A nanobody against a Collinsella immunity protein, one design at a time

The surface this nanobody covers is a patch of loops and short helices, with exposed phenylalanines, prolines and methionines beside acidic glutamates. It belongs to an Immunity protein 35 domain-containing protein from Collinsella. All structures and binding effects here are computed predictions, and none has been measured.

Target: MLTLEEAIKPILEEEAVDGYGPVCAYEGKYHWFVGFGFDGKMAPGDTPYAIDKETGKIDFFPIPFFLRGESPSAIELEMEKAHEVKIQ

Starting nanobody: EVQLVESGGGLVQPGGSLRLSCAASGYTFNIYAMGWYRQAPGKGREFVAAIIRRGFTYYADSVKGRFTISRDNSKNTVYLQMNSLRAEDTAVYYCAADELTSGGAQYWGQGTQVTVSS

Predicted starting complex, target first:
Amino acid sequence: MLTLEEAIKPILEEEAVDGYGPVCAYEGKYHWFVGFGFDGKMAPGDTPYAIDKETGKIDFFPIPFFLRGESPSAIELEMEKAHEVKIQ
Amino acid sequence: EVQLVESGGGLVQPGGSLRLSCAASGYTFNIYAMGWYRQAPGKGREFVAAIIRRGFTYYADSVKGRFTISRDNSKNTVYLQMNSLRAEDTAVYYCAADELTSGGAQYWGQGTQVTVSS
């Protein structure tokens, strides 16, 4: 299982922009959910990355189910049970 | 079980601002998202903005940068701050709320009229 730091490392390497970094993080059963932004703030309308804790596969948090006309996805249900973790 | 009451609609000039409120009452424990849709005469209902339980926000491209959705500390009231209003924003604005369950209900308010006209 990847640690939070290991999971976000590829994003930090690709997006090496001054002031850009993680703002909030949540630990789900299968994913790290990590919001990124500038100077400690996510832009309005931005959503977290979903990073598989086993493989490191990076996805975006989906458009909410009610906008898709669907039932909640497994990842949305996981996020609602996830606990917030501190970012150093 | 959940009732939604909108307020704050009215007549405003182009370039003006307006703030809509939506208060939820009843059994709100399972409400995952609250937000706004609008419907202009002769058109279908269009998504405007939403805020989910964790505080993440979503906007239609047509309003991004001009409208801001927010929620009070109680999580039972959401607001839509509408700036830089245009004639094409004229519509009935409906508050909506969705439950986070596979059989979850979607709730709607009765709507509030927003008219942007000189």

Numbering runs sequentially along each chain, with no antibody scheme. Each design is built on the best so far, called the reference, and compared with it. Mutations are always in the binder.

The first design is R54Y, in CDR2. Arg54 lies against the target's Tyr26, Met79 and Glu80 and hydrogen-bonds to the nearby backbone. If R54Y is introduced, the predicted verdict for binding is improvement, and it becomes the reference. The tyrosine rests on Met79 and hydrogen-bonds to both the backbone and side chain of Glu80. A rigid ring with a polar tip plausibly suits this half-greasy, half-charged spot.

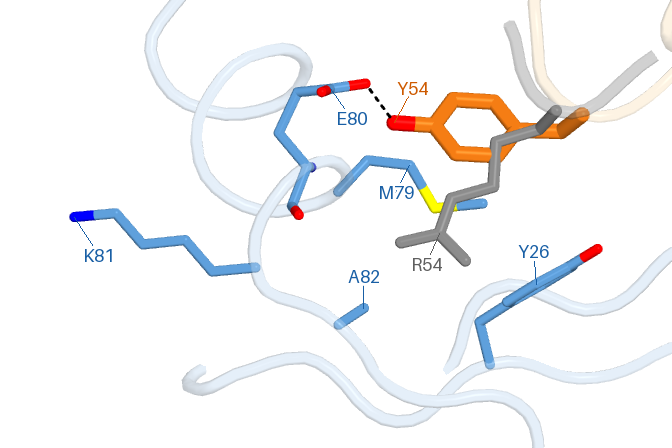
R54Y near the target's Tyr26, Met79 and Glu80, with the old side chain gray, the new one orange and target residues blue. These views use one predicted model apiece and draw its polar contacts as dashes; a bond that most other predictions lack is treated as absent in the text.

Next come Y32N and L100Y. Tyr32, in CDR1, touches the target's Phe65, Phe66 and Glu80, while Leu100, in CDR3, touches Phe65, Pro72 and Glu80. The short version: likely much worse binding. No reliable pose emerges. Losing one ring or crowding in another could each disturb the fit around Phe65.

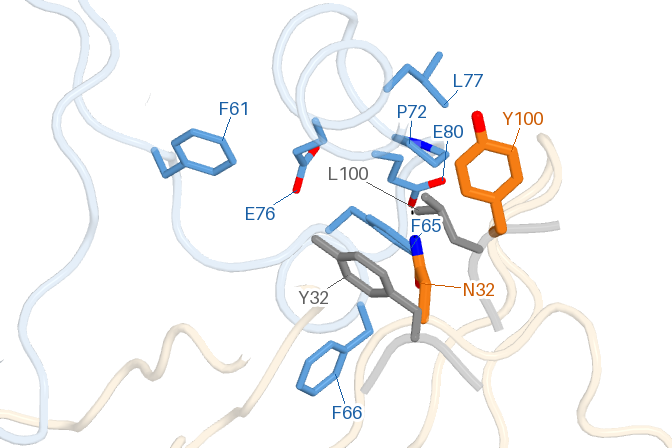
L100Y and Y32N near the target's Phe65, Phe66, Pro72 and Glu80.

Y58R replaces a CDR2 tyrosine that leans on the target's Pro64. We'd expect binding to be far weaker than the reference's. The complex cannot be modelled with confidence, perhaps because a flexible, charged chain is a poor substitute for a ring against proline.

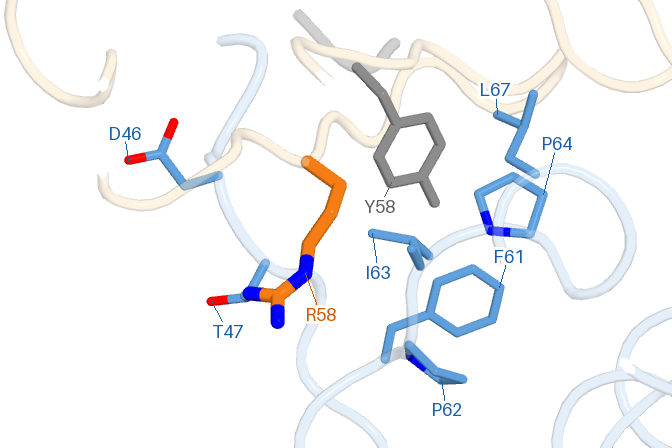
Y58R near the target's Thr47, Ile63 and Pro64.

F56W arrives with L100I. Phe56 sits among the target's Met42, Pro48 and Met79, and Leu100 against Phe65, Pro72 and Glu80. Against the reference, this pair is predicted to bind better, and both mutations carry forward. Trp56 also reaches the target's Phe61, while Ile100 adds Glu76 and Leu77. Either may help by filling its site more completely.

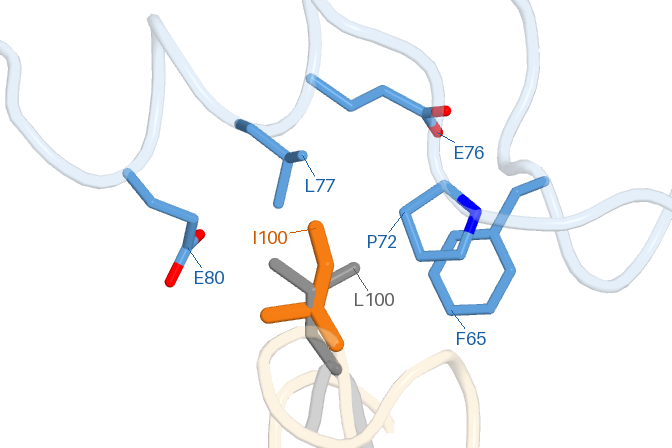
L100I beside the target's Phe65, Pro72, Glu76, Leu77 and Glu80.

A50F and Y54F change an alanine touching the target's Phe66 and the tyrosine bonded to Glu80. Binding probably deteriorates sharply. Phe50 still meets Phe66, and Phe54 keeps Met79 but loses the hydrogen bonds. The missing hydroxyl is a plausible cause, though extra bulk at position 50 could also matter.

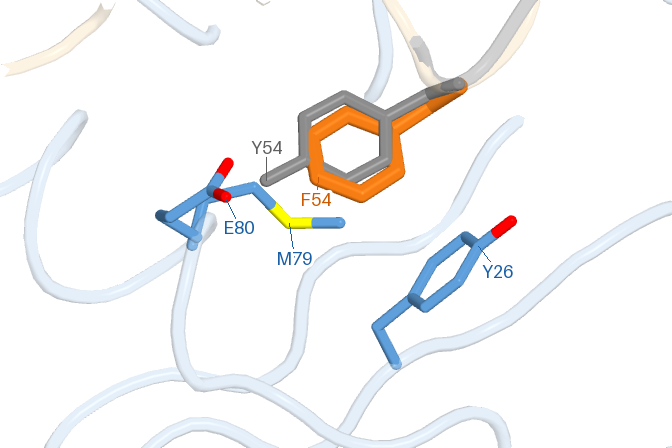
Y54F beside the target's Tyr26, Met79 and Glu80.

Another design combines Y54P, at that same Met79 and Glu80 site, with I100F, where isoleucine lies between the target's Phe65 and Glu76. Introduce these and the prediction is a steep decline in binding. The nanobody docks differently, with Pro54 at the target's Gly45 and Phe100 in the Met42, Pro48 and Met79 pocket. Those contacts apparently fail to replace the original arrangement.

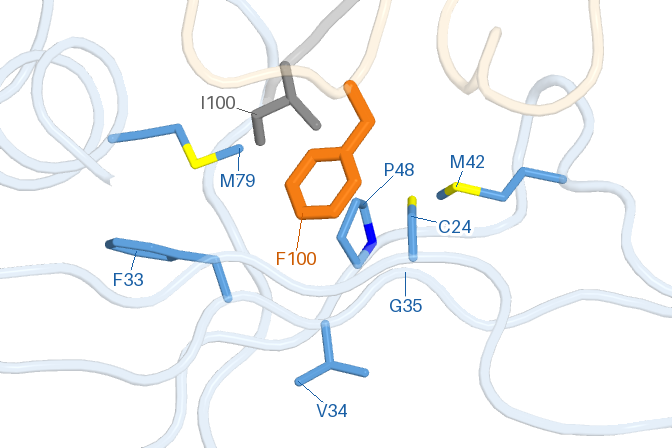
I100F near the target's Met42, Pro48 and Met79, with the old binder laid onto the new pose.

Y58R is tried on the present reference, where Tyr58 contacts the target's Gly45, Pro64 and Leu67. The predicted verdict is severe impairment, with no trustworthy pose. The same result in two backgrounds suggests that this largely nonpolar spot prefers the ring to a charge.

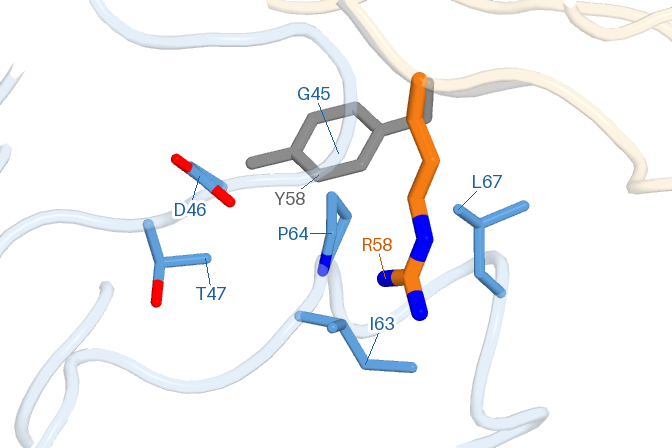
Y58R near the target's Gly45, Pro64 and Leu67, with the variant laid onto the earlier design's pose.

Q106N shortens a CDR3 glutamine that has no steady contact with the target. In short, binding is likely worse. Asparagine makes no steady contact either, and the small shifts elsewhere don't explain the result.

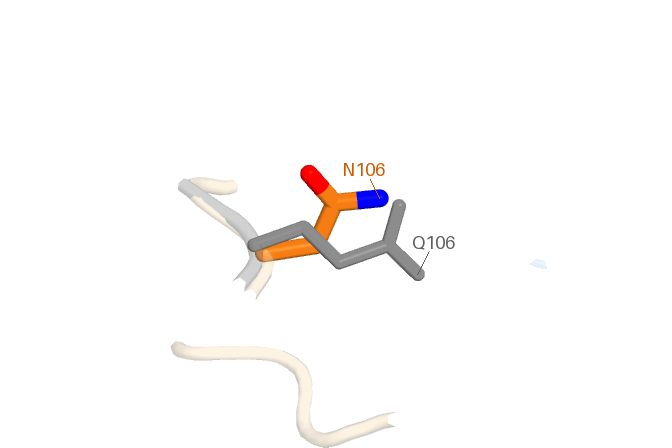
Q106N, with no target residue close enough to draw.

Y59R and G103Y alter a tyrosine resting on the target's Pro44 and a glycine that grazes Pro72. For this variant, we'd expect far weaker binding than the reference's. Its placement is uncertain. CDR3 may need glycine's small size or flexibility, but the lost tyrosine could contribute too.

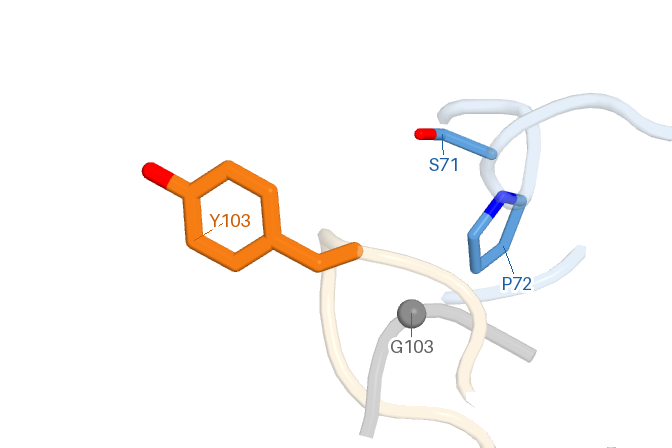
G103Y near the target's Ser71 and Pro72.

W56Y changes the tryptophan nestled among the target's Met42, Pro48, Phe61 and Met79. Compared with the reference, predicted binding comes out much worse, and no dependable pose is found. Since phenylalanine is accommodated here, the trouble may be tyrosine's hydroxyl entering a greasy pocket, on top of the smaller ring.

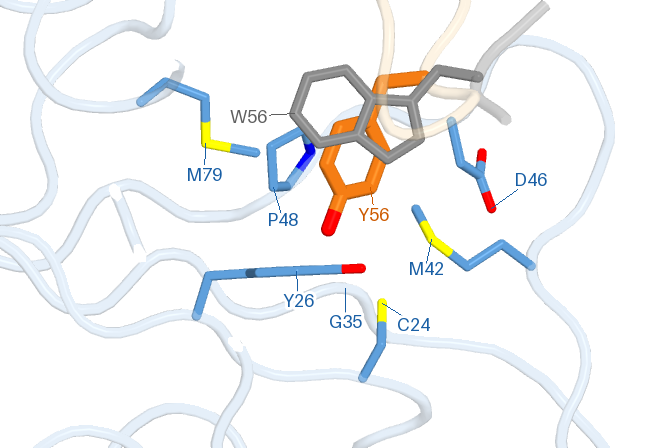
W56Y near the target's Met42, Pro48 and Met79.

R53Q and Y54W both concern the target's Glu80, which forms a salt bridge with Arg53 and hydrogen bonds with Tyr54. Binding probably falls a long way. Gln53 only brushes Glu80, and Trp54 lies against Tyr26, Met79 and Glu80 without hydrogen bonding. Giving up both polar links seems to cost more than the larger ring recovers.

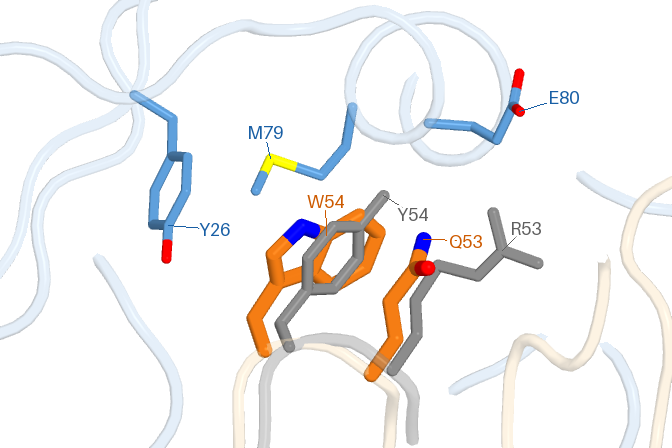
Y54W and R53Q beside the target's Tyr26, Met79 and Glu80.

Y54E, on its own, replaces the tyrosine that touches the target's Met79 and bonds to Glu80. What you get is a large predicted drop in binding. The pose is unresolved. The new carboxylate would likely repel Glu80 and offer little to the methionine.

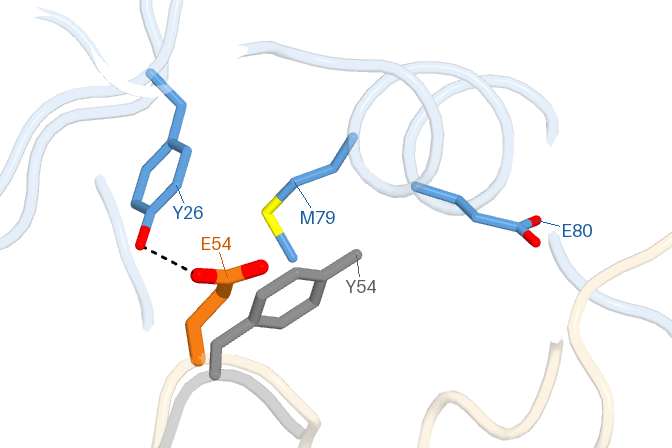
Y54E near the target's Tyr26, Met79 and Glu80.

I52W and D98G change residues in CDR2 and CDR3 that both touch the target's Phe66. With them, the predicted verdict is improvement, and this design becomes the reference. The pose shifts: Trp52 spreads across the target's Thr47, Phe61, Ile63 and Pro64, Gly98 just skims Phe65 and Phe66, and the binder's Tyr32 gains a hydrogen bond to Glu76. The broad ring may help, as may removing a charge beside Phe66, but their effects cannot be separated.

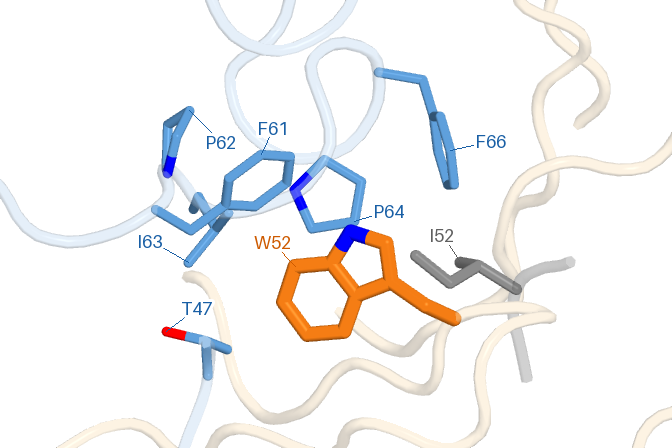
I52W among the target's Thr47, Phe61, Ile63, Pro64 and Phe66.

Y59R is now paired with G98I. Tyr59 rests on the target's Gly45, and Gly98 makes only glancing contact with Phe65 and Phe66. The short version: likely worse binding. Ile98 presses on both phenylalanines and Arg59 scarcely reaches Pro44, while the binder's Tyr32 and Ala33 lose Pro64 and its Arg45 loses a hydrogen bond to the Phe66 backbone. Added bulk may push the partners apart, though losing Tyr59 could also be responsible.

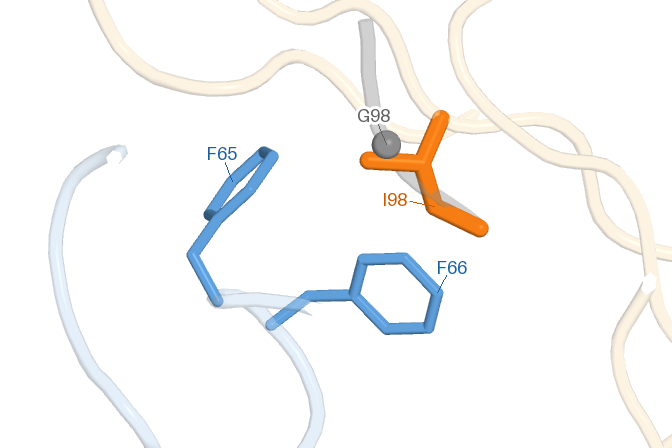
G98I beside the target's Phe65 and Phe66.

G35L and I100V affect a glycine just within reach of the target's Phe66 and Leu67 and the isoleucine against Phe65, Pro72, Glu76 and Glu80. We'd expect binding to be much weaker than the reference's. No convincing complex forms in the model. Leucine may crowd its site, or valine may underfill its own.

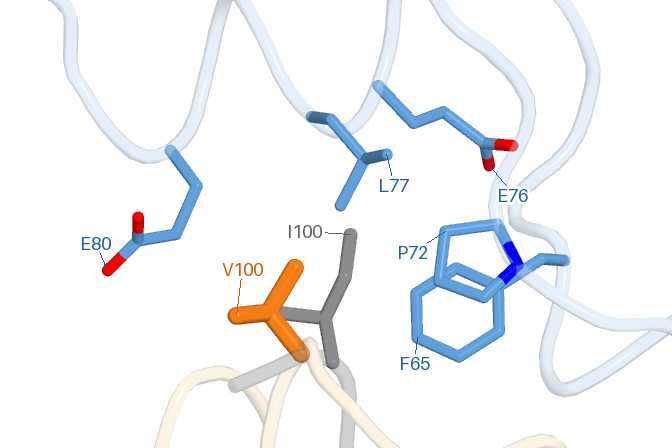
I100V near the target's Phe65, Pro72, Glu76 and Glu80.

R53G and G103I change residues that now only brush the target, at Glu80 and Pro72 respectively. Against the reference, the computed result is far worse, with no settled pose. Such light contacts explain little, so altered loop shape or the lost positive charge are only possibilities.

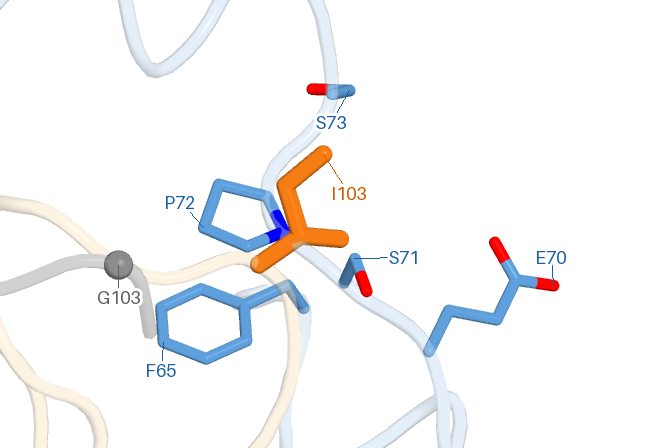
G103I near the target's Phe65, Glu70 and Pro72, with the variant laid onto the earlier design's pose.

A33N comes with T57S. Ala33 fits against the target's Pro64 and Phe66, and Thr57 hydrogen-bonds to the backbone of Gly45 and Asp46. Binding probably deteriorates greatly, and the model cannot place the nanobody reliably. Serine could in principle keep those bonds, making a polar asparagine in a snug nonpolar spot the likelier, though unproven, cause.

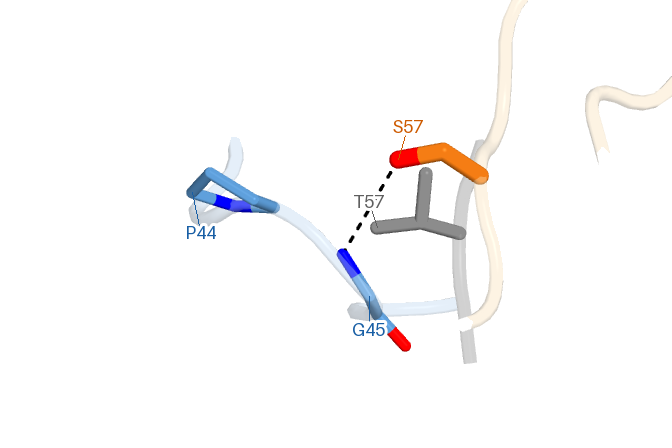
T57S near the target's Pro44 and Gly45.

The best design overall carries I52W, R54Y, F56W, D98G and L100I. It is predicted to bind far better than the starting nanobody, with a confidently modelled interface.

Final nanobody: EVQLVESGGGLVQPGGSLRLSCAASGYTFNIYAMGWYRQAPGKGREFVAAIWRYGWTYYADSVKGRFTISRDNSKNTVYLQMNSLRAEDTAVYYCAAGEITSGGAQYWGQGTQVTVSS

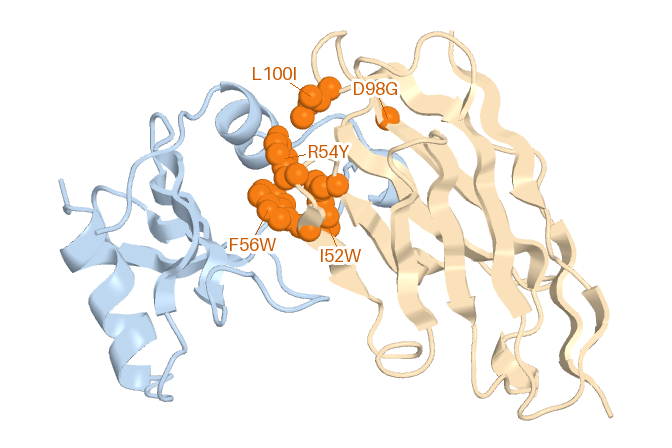
The final complex, with the target pale blue, the binder pale orange and the changed side chains as orange spheres.

For this target, the predictions favor an aromatic CDR2. That means tryptophan at binder position 56 in the Met42, Pro48, Phe61 and Met79 pocket, tryptophan at 52 over Ile63 and Pro64, tyrosine at 58 alongside it, and tyrosine at 54 to touch Met79 while bonding to Glu80. The binder's Thr57 holds the target's backbone at Gly45 and Asp46.

Around the target's Phe65 and Phe66, they favor Tyr32 and Ile100 from the binder, with small residues at 33, 35, 50, 98 and 103, although the evidence for these comes from paired mutations. In the final pose, the binder's Gln106 joins this patch, and framework residues Tyr37, Arg45 and Phe47 meet the target's Leu67. The clearest things to avoid, according to the predictions, are a negative charge at 54, tyrosine at 56 and arginine at 58, with asparagine at 106 carrying a smaller cost.